An exposed protein surface that mixes charged, polar and oily groups poses a chemical problem: a binder must displace water from it and make up for the hydrogen bonds that are lost. The target here is 8-oxo-dGTP diphosphatase from an unclassified Candidatus Omnitrophota bacterium, and the binder is a nanobody. All structures and outcomes below come from computational prediction, and real binding may differ.

Target sequence: MKPHLDVVAGLIKQGDKILISQRKENDTFGLLWEFPGGKIEEGESLEEALKREIKEELGVEIKSKKLIHTFEDETEKLKITVYLLEGEITKGKLQALECNNFAMVSLEKLKEFELAPVDKKILHFLQCNYKATPPEEN

Starting nanobody: QVQLVQSGGGLVQAGGSLRLSCAASVRSATILRMGWYRQAPGKQRELVADITIDGSTNYADSGKGRFTISRDNAKNTVYLQMNRLKPEDTAVYYCHALVDGPGLRYAWGQGTQVTVSS

Predicted complex (target, then binder):
């Protein structure tokens, strides 16, 4: 049976720009680009996990907002669910602390970046829903 | 604290059907993913099916095409419809949930026995 990994990722915006980060060369999918995030640790909320990952990787504080959508992916060894949260930077200057690089880019320019597999699904979702609808009412 | 209350299960002849239910008792929390695992005697616990908050489903090969998972988000309840049951489906079925708030938690139901006689 494959392990099932739960991961948070951030759609972190500043104006019309979206934050992406580049994985380190020695990581799985090294040097590919992603919406920043990581594994959710037991006991953390989605918001807490995203705040921790962004601080660790990029050195900034964020305000996390709503869950936007979930994405599934599967490899030969692992099943992955990604929880995409909306967020915005509230404090600090971006630094590549635990990633190879970062960029703030428009949605239109994201297609020019070589994204990791699940992040391609996220991009497709965003392109279909670019004028993001306000959070759905309960 | 999250509590998962399972219902359904029991004894059925091969070729028959059963519907399992699992209701989550939560306050001010969001259930991100719910589903079912099973454990036959002498075997490791294995995923049967799960479903995310936005409706995405995942099925293990063993039940694919025979089992259908569905979710009623208003009631925090998940259902597993099991059709064309085989003796190999005999196991204890455990409801499982990933819950957000306060803090992310994994929860398990008490288990329900499903027995499929030949």
């Amino acid at each position: 049976m494959k392990p099932h990994l739960d991961v948070v990722a951030g759609l972190i915006k500043q104006g019309d720009k979206i934050l992406i980060s580049q994985r380190k060369e020695n990581d799985t999918f090294g040097l590919l680009w992603e919406f920043p995030g990581g594994k959710i640790e037991e006991g953390e909320s989605l918001e807490e996990a995203l705040k921790r990952e962004i601080k660790e990787e990029l050195g900034v504080e964020i305000k996390s907002k709503k869950l936007i959508h979930t994405f599934e992916d599967e490899t030969e060894k692992l099943k992955i669910t990604v929880y995409l949260l909306e967020g915005e930077i509230t404090k600090g200057k971006l630094q590549a602390l635990e990633c190879n690089n970062f960029a703030m880019v428009s949605l239109e320019k994201l297609k020019e970046f070589e994204l990791a597999p699940v992040d391609k699904k996220i991009l497709h979702f965003l392109q279909c829903n670019y004028k993001a609808t306000p959070p759905e009412e309960n | 604290q999250v509590q998962l209350v399972q219902s359904g299960g029991g004894l059925v002849q091969a070729g028959g059907s059963l519907r399992l239910s699992c209701a989550a008792s939560v306050r001010s929390a969001t259930i991100l993913r719910m589903g079912w695992y099973r454990q036959a005697p002498g075997k490791q616990r294995e995923l049967v099916a799960d479903i995310t908050i936005d409706g995405s489903t995942n099925y293990a090969d063993s039940g694919k095409g025979r089992f259908t998972i569905s979710r009623d988000n208003a009631k925090n309840t998940v259902y597993l419809q099991m059709n064309r049951l085989k003796p190999e489906d005999t196991a204890v079925y455990y409801c499982h949930a990933l819950v957000d708030g306060p803090g992310l938690r994994y929860a398990w139901g008490q288990g329900t026995q499903v027995t499929v006689s030949s």

Numbering runs sequentially along each chain, not by an antibody scheme. Mutations are always in the binder, whose variable loops are CDR1, CDR2 and CDR3. Each trial is compared with the working design, the best so far. Initially this is the starting nanobody, which the model cannot place reliably on the target.

Trial 1. What does L to V at position 104, in CDR3, do?

Result: The modelled interface improves, and the mutation is kept. The binder now has a defined pose, with V104 resting against target I40, E44 and S45 and its backbone hydrogen-bonding to that of target G43 and E44. The shorter side chain may let the loops approach each other.

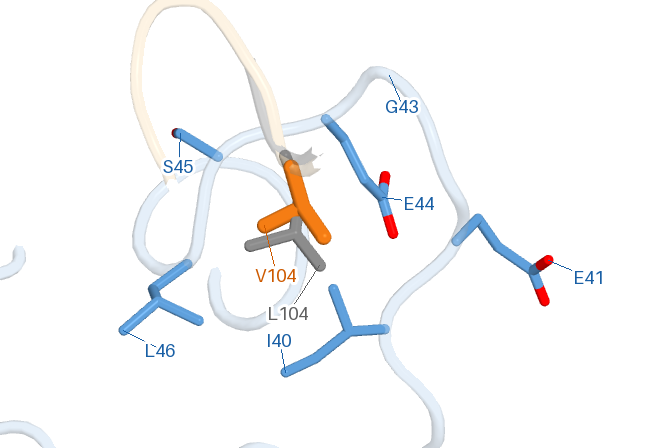
L to V at position 104 near target I40, E44 and S45; close-ups show old side chains in gray, new ones in orange and target residues in blue. The close-ups each come from a single predicted structure, whose polar contacts are dashed; the text counts only contacts that most of the models share.

Trial 2. What follows from R to I at position 105, in CDR3?

Result: Predicted affinity falls, so R105 stays. Either side chain only grazes target E42, but binder Y106 loses its packing and backbone hydrogen bond there, while binder N58 gains a bond to target K79. Arginine's charge may help hold CDR3 near the acidic loop.

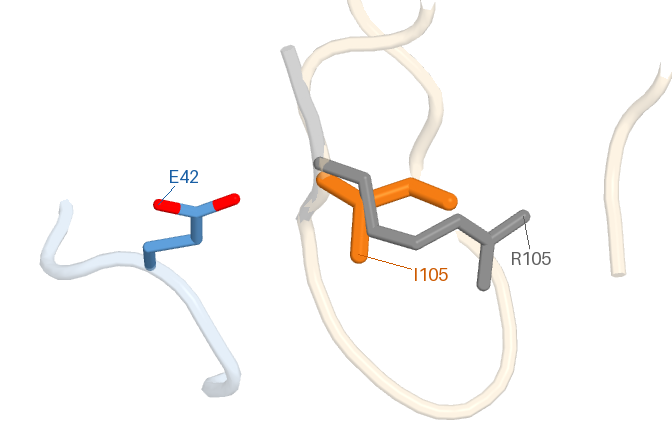
R to I at position 105, with target E42.

Trial 3. How does the binder fare with R to N at position 33 (CDR1), D to Y at 54 (CDR2) and G to K at 103 (CDR3)?

Result: The set is predicted to be very harmful and is dropped. No reliable pose remains. Previously, binder R33 formed a salt bridge with target D6 and lay against H4, binder D54 hydrogen-bonded to target H69 and T70, and binder G103 skimmed the target loop around E44. This trial cannot apportion the blame.

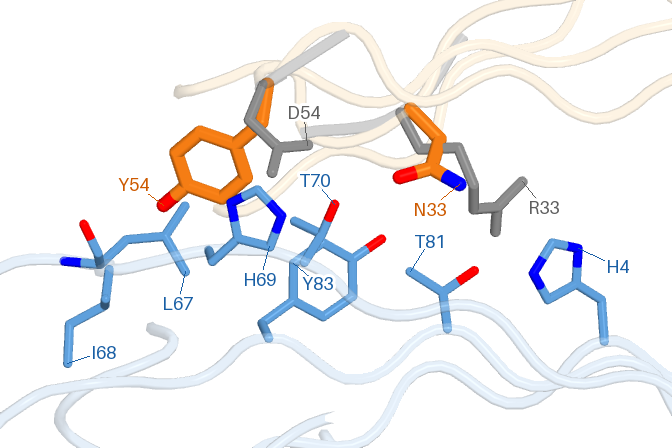
D to Y at 54 and R to N at 33, laid onto the earlier pose, near target H4, H69 and T70.

Trial 4. What about R to N at position 33 alone?

Result: Predicted affinity falls sharply, and R33 is retained. This mutation is enough to leave the pose uncertain. Asparagine is short and neutral, so it presumably cannot replace the salt bridge to target D6 or the packing on H4.

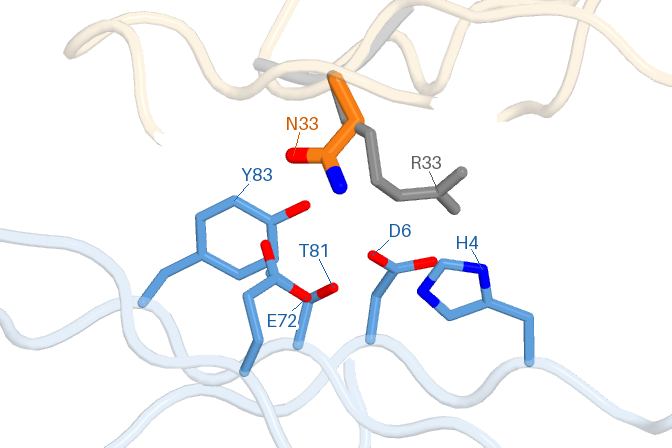
R to N at position 33, laid onto the earlier pose, near target H4 and D6.

Trial 5. What is the effect of L to F at position 32 (CDR1), L to F at 98 and G to Y at 103 (both CDR3)?

Result: The modelled interface deteriorates severely, and none is kept. Binder L32 had fitted against target L46 and Y83, and binder L98 against target D6 and Y83; now no dependable pose emerges. The aromatic rings may be too bulky, though none is tested separately.

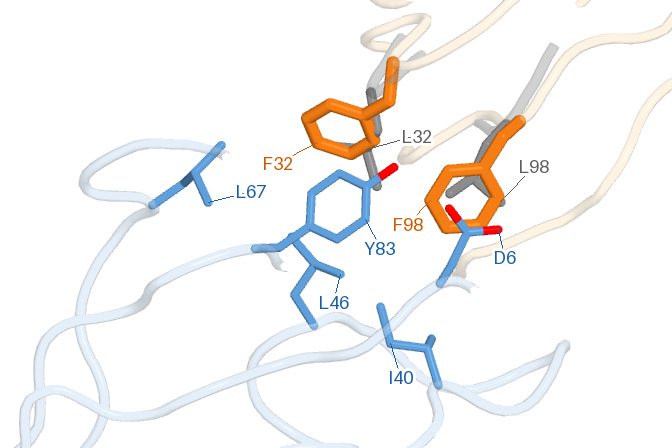
L to F at positions 32 and 98, near target D6, L46 and Y83.

Trial 6. How does R to K at position 33 compare?

Result: This mutation is predicted to be harmful and is discarded. Lysine keeps the positive charge, yet the pose becomes uncertain. Charge alone seems insufficient: arginine's flat guanidinium group may be better at pairing with target D6 while lying against H4.

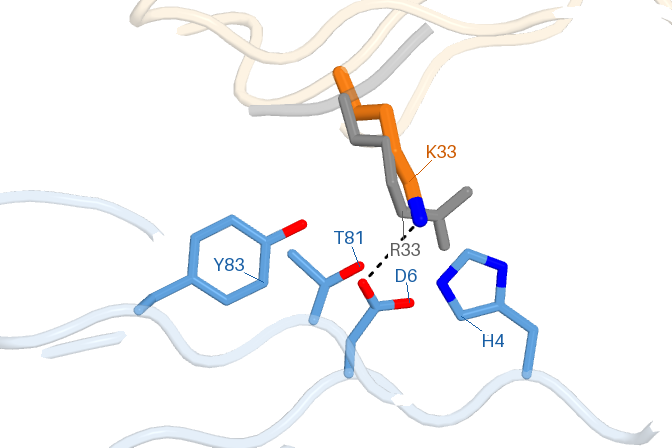
R to K at position 33, near target H4, D6 and Y83.

Trial 7. What happens with D to S at position 54 (CDR2), D to N at 100 and G to M at 103 (both CDR3)?

Result: Predicted affinity rises, and all three enter the working design. Binder S54 still bonds to target H69 and the T70 backbone. Where binder D100 only lay against target S45, N100 hydrogen-bonds to E47 and the L46 backbone. Binder M103 turns a glancing contact into packing on target G43 and E44. Binder V104 gains target L46 but loses its bond to G43, and binder Y106 leaves target E42. Shedding negative charge plausibly suits this acidic surface, but the credit is shared.

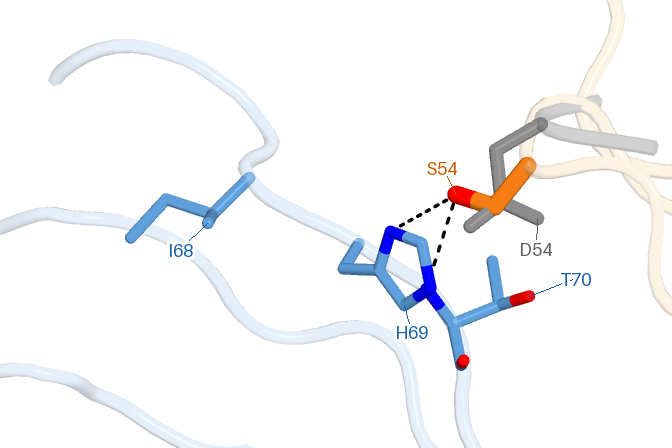
D to S at position 54, with target H69 and T70.

Trial 8. What comes of S to D at position 28 (CDR1), D to Y at 50 (CDR2) and P to D at 102 (CDR3)?

Result: Together they are predicted to be helpful and are carried forward. Binder D50 had no lasting contact, whereas Y50 packs against target H4 and hydrogen-bonds to it. Position 28 remains out of contact and 102 marginal. Binder T52 shifts from target T70 to E72, and binder S54 loses its bond to target H69. The tyrosine is a plausible contributor, though not isolated.

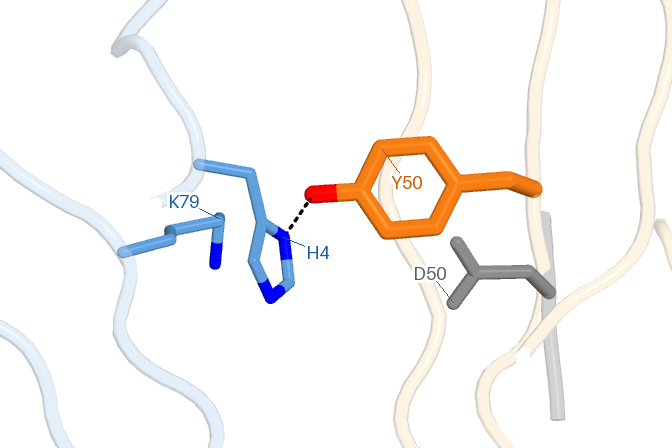
D to Y at position 50, with target H4 and K79.

Trial 9. In CDR3, what do N to K at position 100, D to H at 102 and V to R at 104 do?

Result: Predicted affinity drops steeply, and the set is rejected. The model no longer settles on a pose. Binder N100 had bonded to target L46 and E47, D102 had brushed the target, and V104 had nestled among target I40, S45 and L46. Long, charged side chains may fit poorly here despite the nearby glutamates.

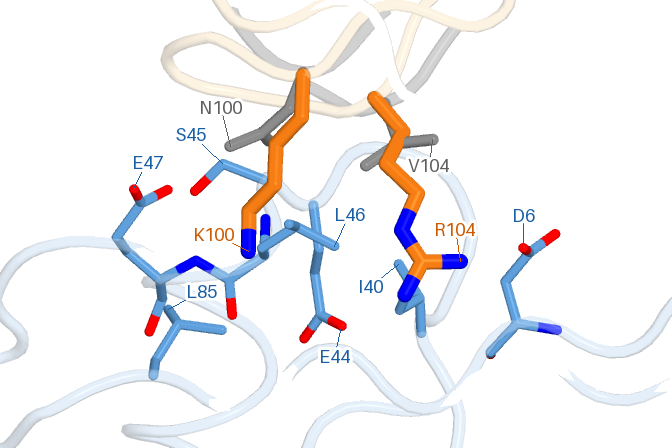
V to R at 104 and N to K at 100, laid onto the earlier pose, near target I40, L46 and E47.

Trial 10. What does S to I at position 54, in CDR2, bring?

Result: The modelled interface deteriorates greatly, so serine stays. In the working design, binder S54 hydrogen-bonds to target E72; isoleucine merely rests on H69 and T70. Binder T52 also loses target E72, and binder I53 loses target T70. A branched, nonpolar side chain probably disrupts this polar arrangement.

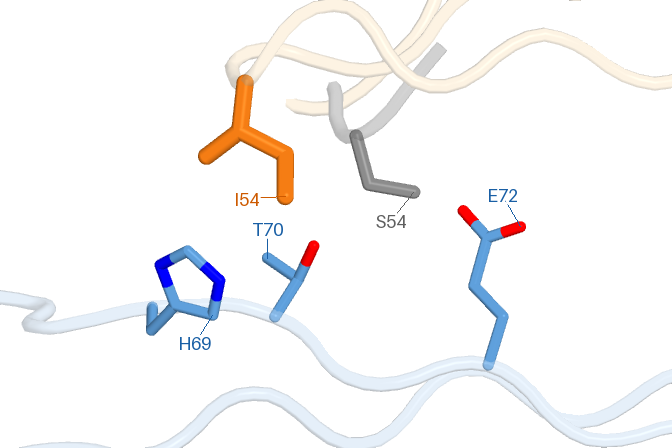
S to I at position 54, with target H69, T70 and E72.

Trial 11. How does I to V at position 31, in CDR1, play out?

Result: The mutation is predicted to be helpful and is adopted. Neither side chain touches the target consistently, so any effect is presumably indirect. Binder R33 gains a hydrogen bond to target Y83, binder Y37 meets target M1, and binder L47 moves from target M1 to K79. Binder Y50 and T52 lose their bonds to target H4 and E72, respectively. These exchanges do not clearly explain the gain.

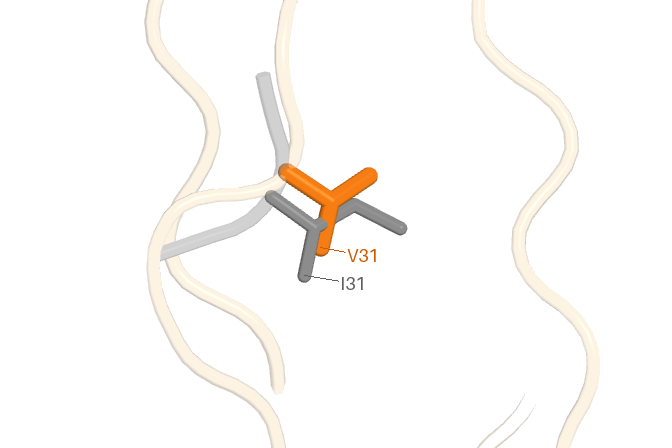
I to V at position 31, with no target residue close enough to draw.

Trial 12. What follows from T to L at position 30 (CDR1), S to N at 56 (CDR2) and Y to H at 106 (CDR3)?

Result: The modelled interface improves, and all three are kept. Binder S56 only grazed target T70 and E72, while the longer N56 hydrogen-bonds to T70 and packs on E72. Binder L30 newly brushes target L67, and binder H106 gives up the tyrosine's bond to target D6. The amide's reach may account for part of the benefit.

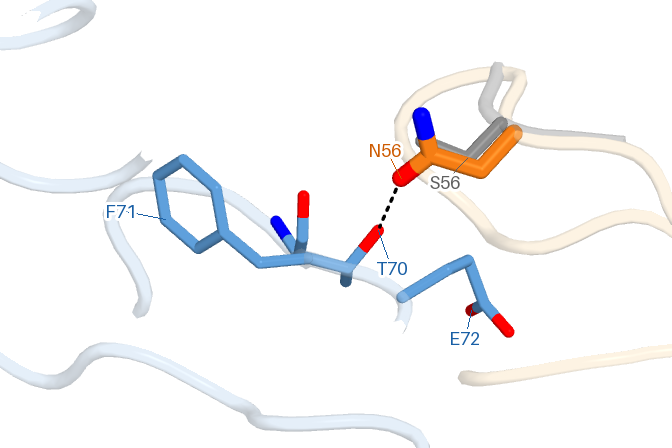
S to N at position 56, with target T70, F71 and E72.

Trial 13. What is expected from R to L at position 33 (CDR1), T to R at 52 (CDR2) and N to S at 100 (CDR3)?

Result: This combination is predicted to be very harmful and is abandoned. No trustworthy pose survives. Binder R33 had bonded to target H4, D6 and Y83, binder T52 to target T70, and binder N100 to target L46 and E47. With polar contacts altered in every loop, no single cause stands out.

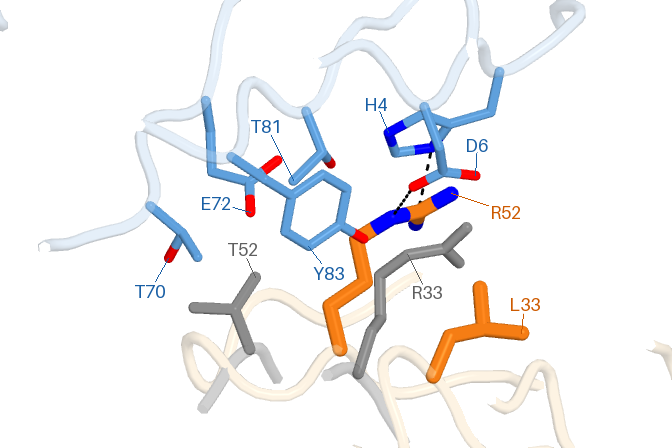
T to R at 52 and R to L at 33, near target H4, D6, T70 and Y83.

Trial 14. What does Y to P at position 50, in CDR2, change?

Result: It is predicted to be harmless but no better, so Y50 stays. Tyrosine had packed on target H4 and E72 and bonded to E72; proline touches M1 instead, as does binder L47. Binder T52 switches its bond from target T70 to E72, and binder R33 loses its bonds to target H4 and Y83. The new contacts apparently compensate, so an aromatic ring is not essential here.

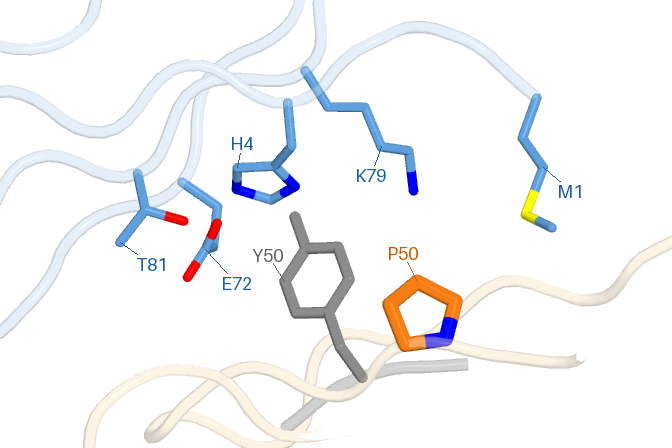
Y to P at position 50, near target M1, H4 and E72.

Trial 15. How does R to L at position 33 fare by itself?

Result: Predicted affinity falls, and arginine remains. Leucine only skims target H4, D6, T81 and Y83, with no salt bridge or hydrogen bonds. A pose persists, unlike with asparagine or lysine, but those were tried in an earlier design, so the replacements cannot be ranked directly.

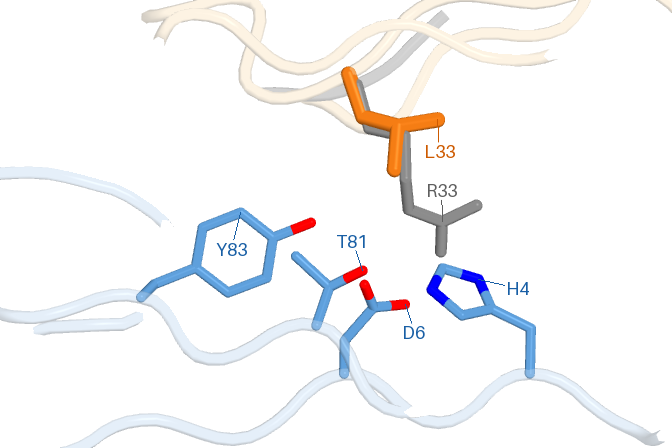
R to L at position 33, with target H4, D6, T81 and Y83.

Trial 16. What happens with Y to D at position 50, N to S at 56 (both CDR2) and M to G at 103 (CDR3)?

Result: The modelled interface deteriorates, and these reversions are not kept. Binder D50 loses target E72 and hardly reaches H4, binder S56 lacks the bond to target T70, and binder G103 no longer packs on target G43 and E44. Binder R33 also loses its bond to target H4. The smaller side chains probably leave gaps.

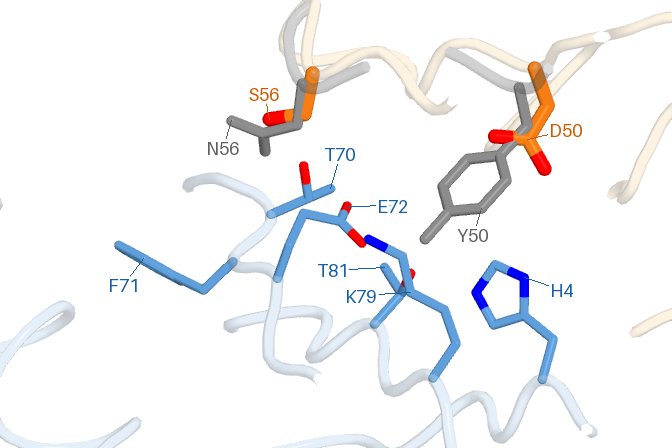
N to S at 56 and Y to D at 50, near target H4, T70 and E72.

Trial 17. What is the effect of L to I at position 32, R to L at 33 (both CDR1) and Y to L at 50 (CDR2)?

Result: Predicted affinity falls a long way, and the set is discarded. The binder adopts a different pose. Its residue 32 moves from target L46 and Y83 to I40 and S45, residue 33 keeps only packing on target Y83, and residue 50 leaves target H4 and E72 for L67. Losing polar contacts may let the binder slide.

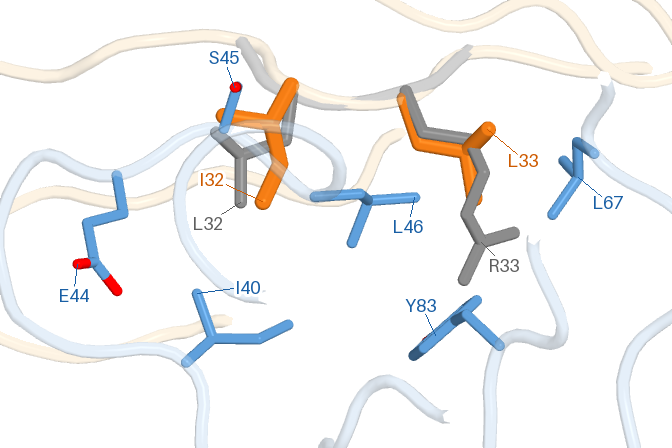
R to L at 33 and L to I at 32, with the earlier binder laid onto the variant's pose, near target I40, S45 and Y83.

Trial 18. In CDR2, what do S to K at position 54, N to Q at 56 and N to F at 58 do?

Result: They are predicted to be harmful together and are not adopted. Binder K54 bonds to the target L67 backbone in place of H69 and T70. Binder Q56 loses the bond to target T70, and binder F58 packs on target K79 without asparagine's hydrogen bond. Binder Y50 gains packing on target K79, evidently too little to compensate. The shorter polar side chains seem better matched to this surface.

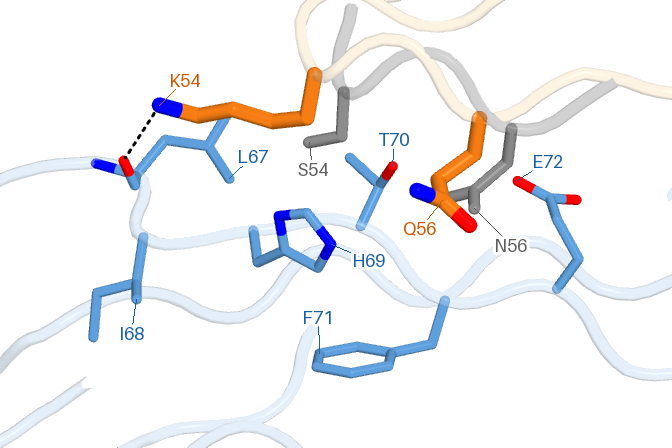
S to K at 54 and N to Q at 56, near target L67, H69 and T70.

The best design overall comes from trial 12 and carries the mutations of trials 1, 7, 8, 11 and 12. Its modelled interface is well defined and greatly improved over the start.

Final nanobody: QVQLVQSGGGLVQAGGSLRLSCAASVRDALVLRMGWYRQAPGKQRELVAYITISGNTNYADSGKGRFTISRDNAKNTVYLQMNRLKPEDTAVYYCHALVNGDMVRHAWGQGTQVTVSS

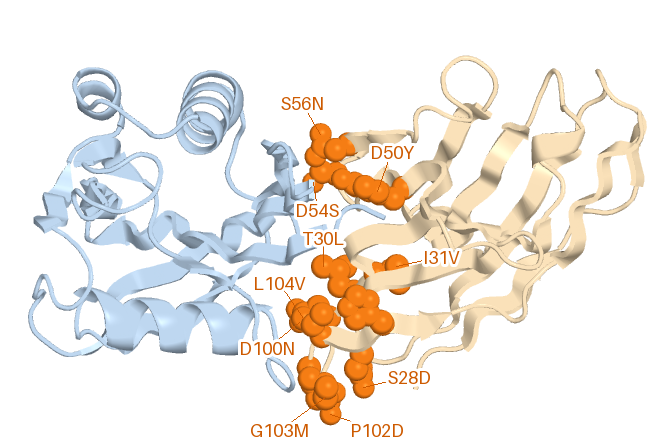
The final complex, with the target pale blue, the binder pale orange and side chains that differ from the start as orange spheres.

The predictions favor arginine at binder position 33, where it pairs with target D6 and bonds to H4 and Y83; asparagine, lysine and leucine all do worse. Nearby, binder leucines 32 and 98 supply packing, although neither is tested alone.

Along target H69, T70, E72 and K79, the predictions favor small hydrogen-bonding side chains in CDR2: T52, S54, N56 and N58. Isoleucine at 54 is one to avoid. Binder position 50 accepts tyrosine or proline, and framework residues Y37 and L47 add packing on target M1 and K79.

At the target's loop and helix from I40 to E47, the predictions favor compact V104 with its backbone bonded to target E44, the neutral amide of N100, and M103 for packing. Binder R105 is preferred to isoleucine. Combinations that put aromatic rings at 32, 98 and 103, or long positive side chains at 100 and 104, are disfavored, so an acidic surface is not in itself a reason to add positive charge.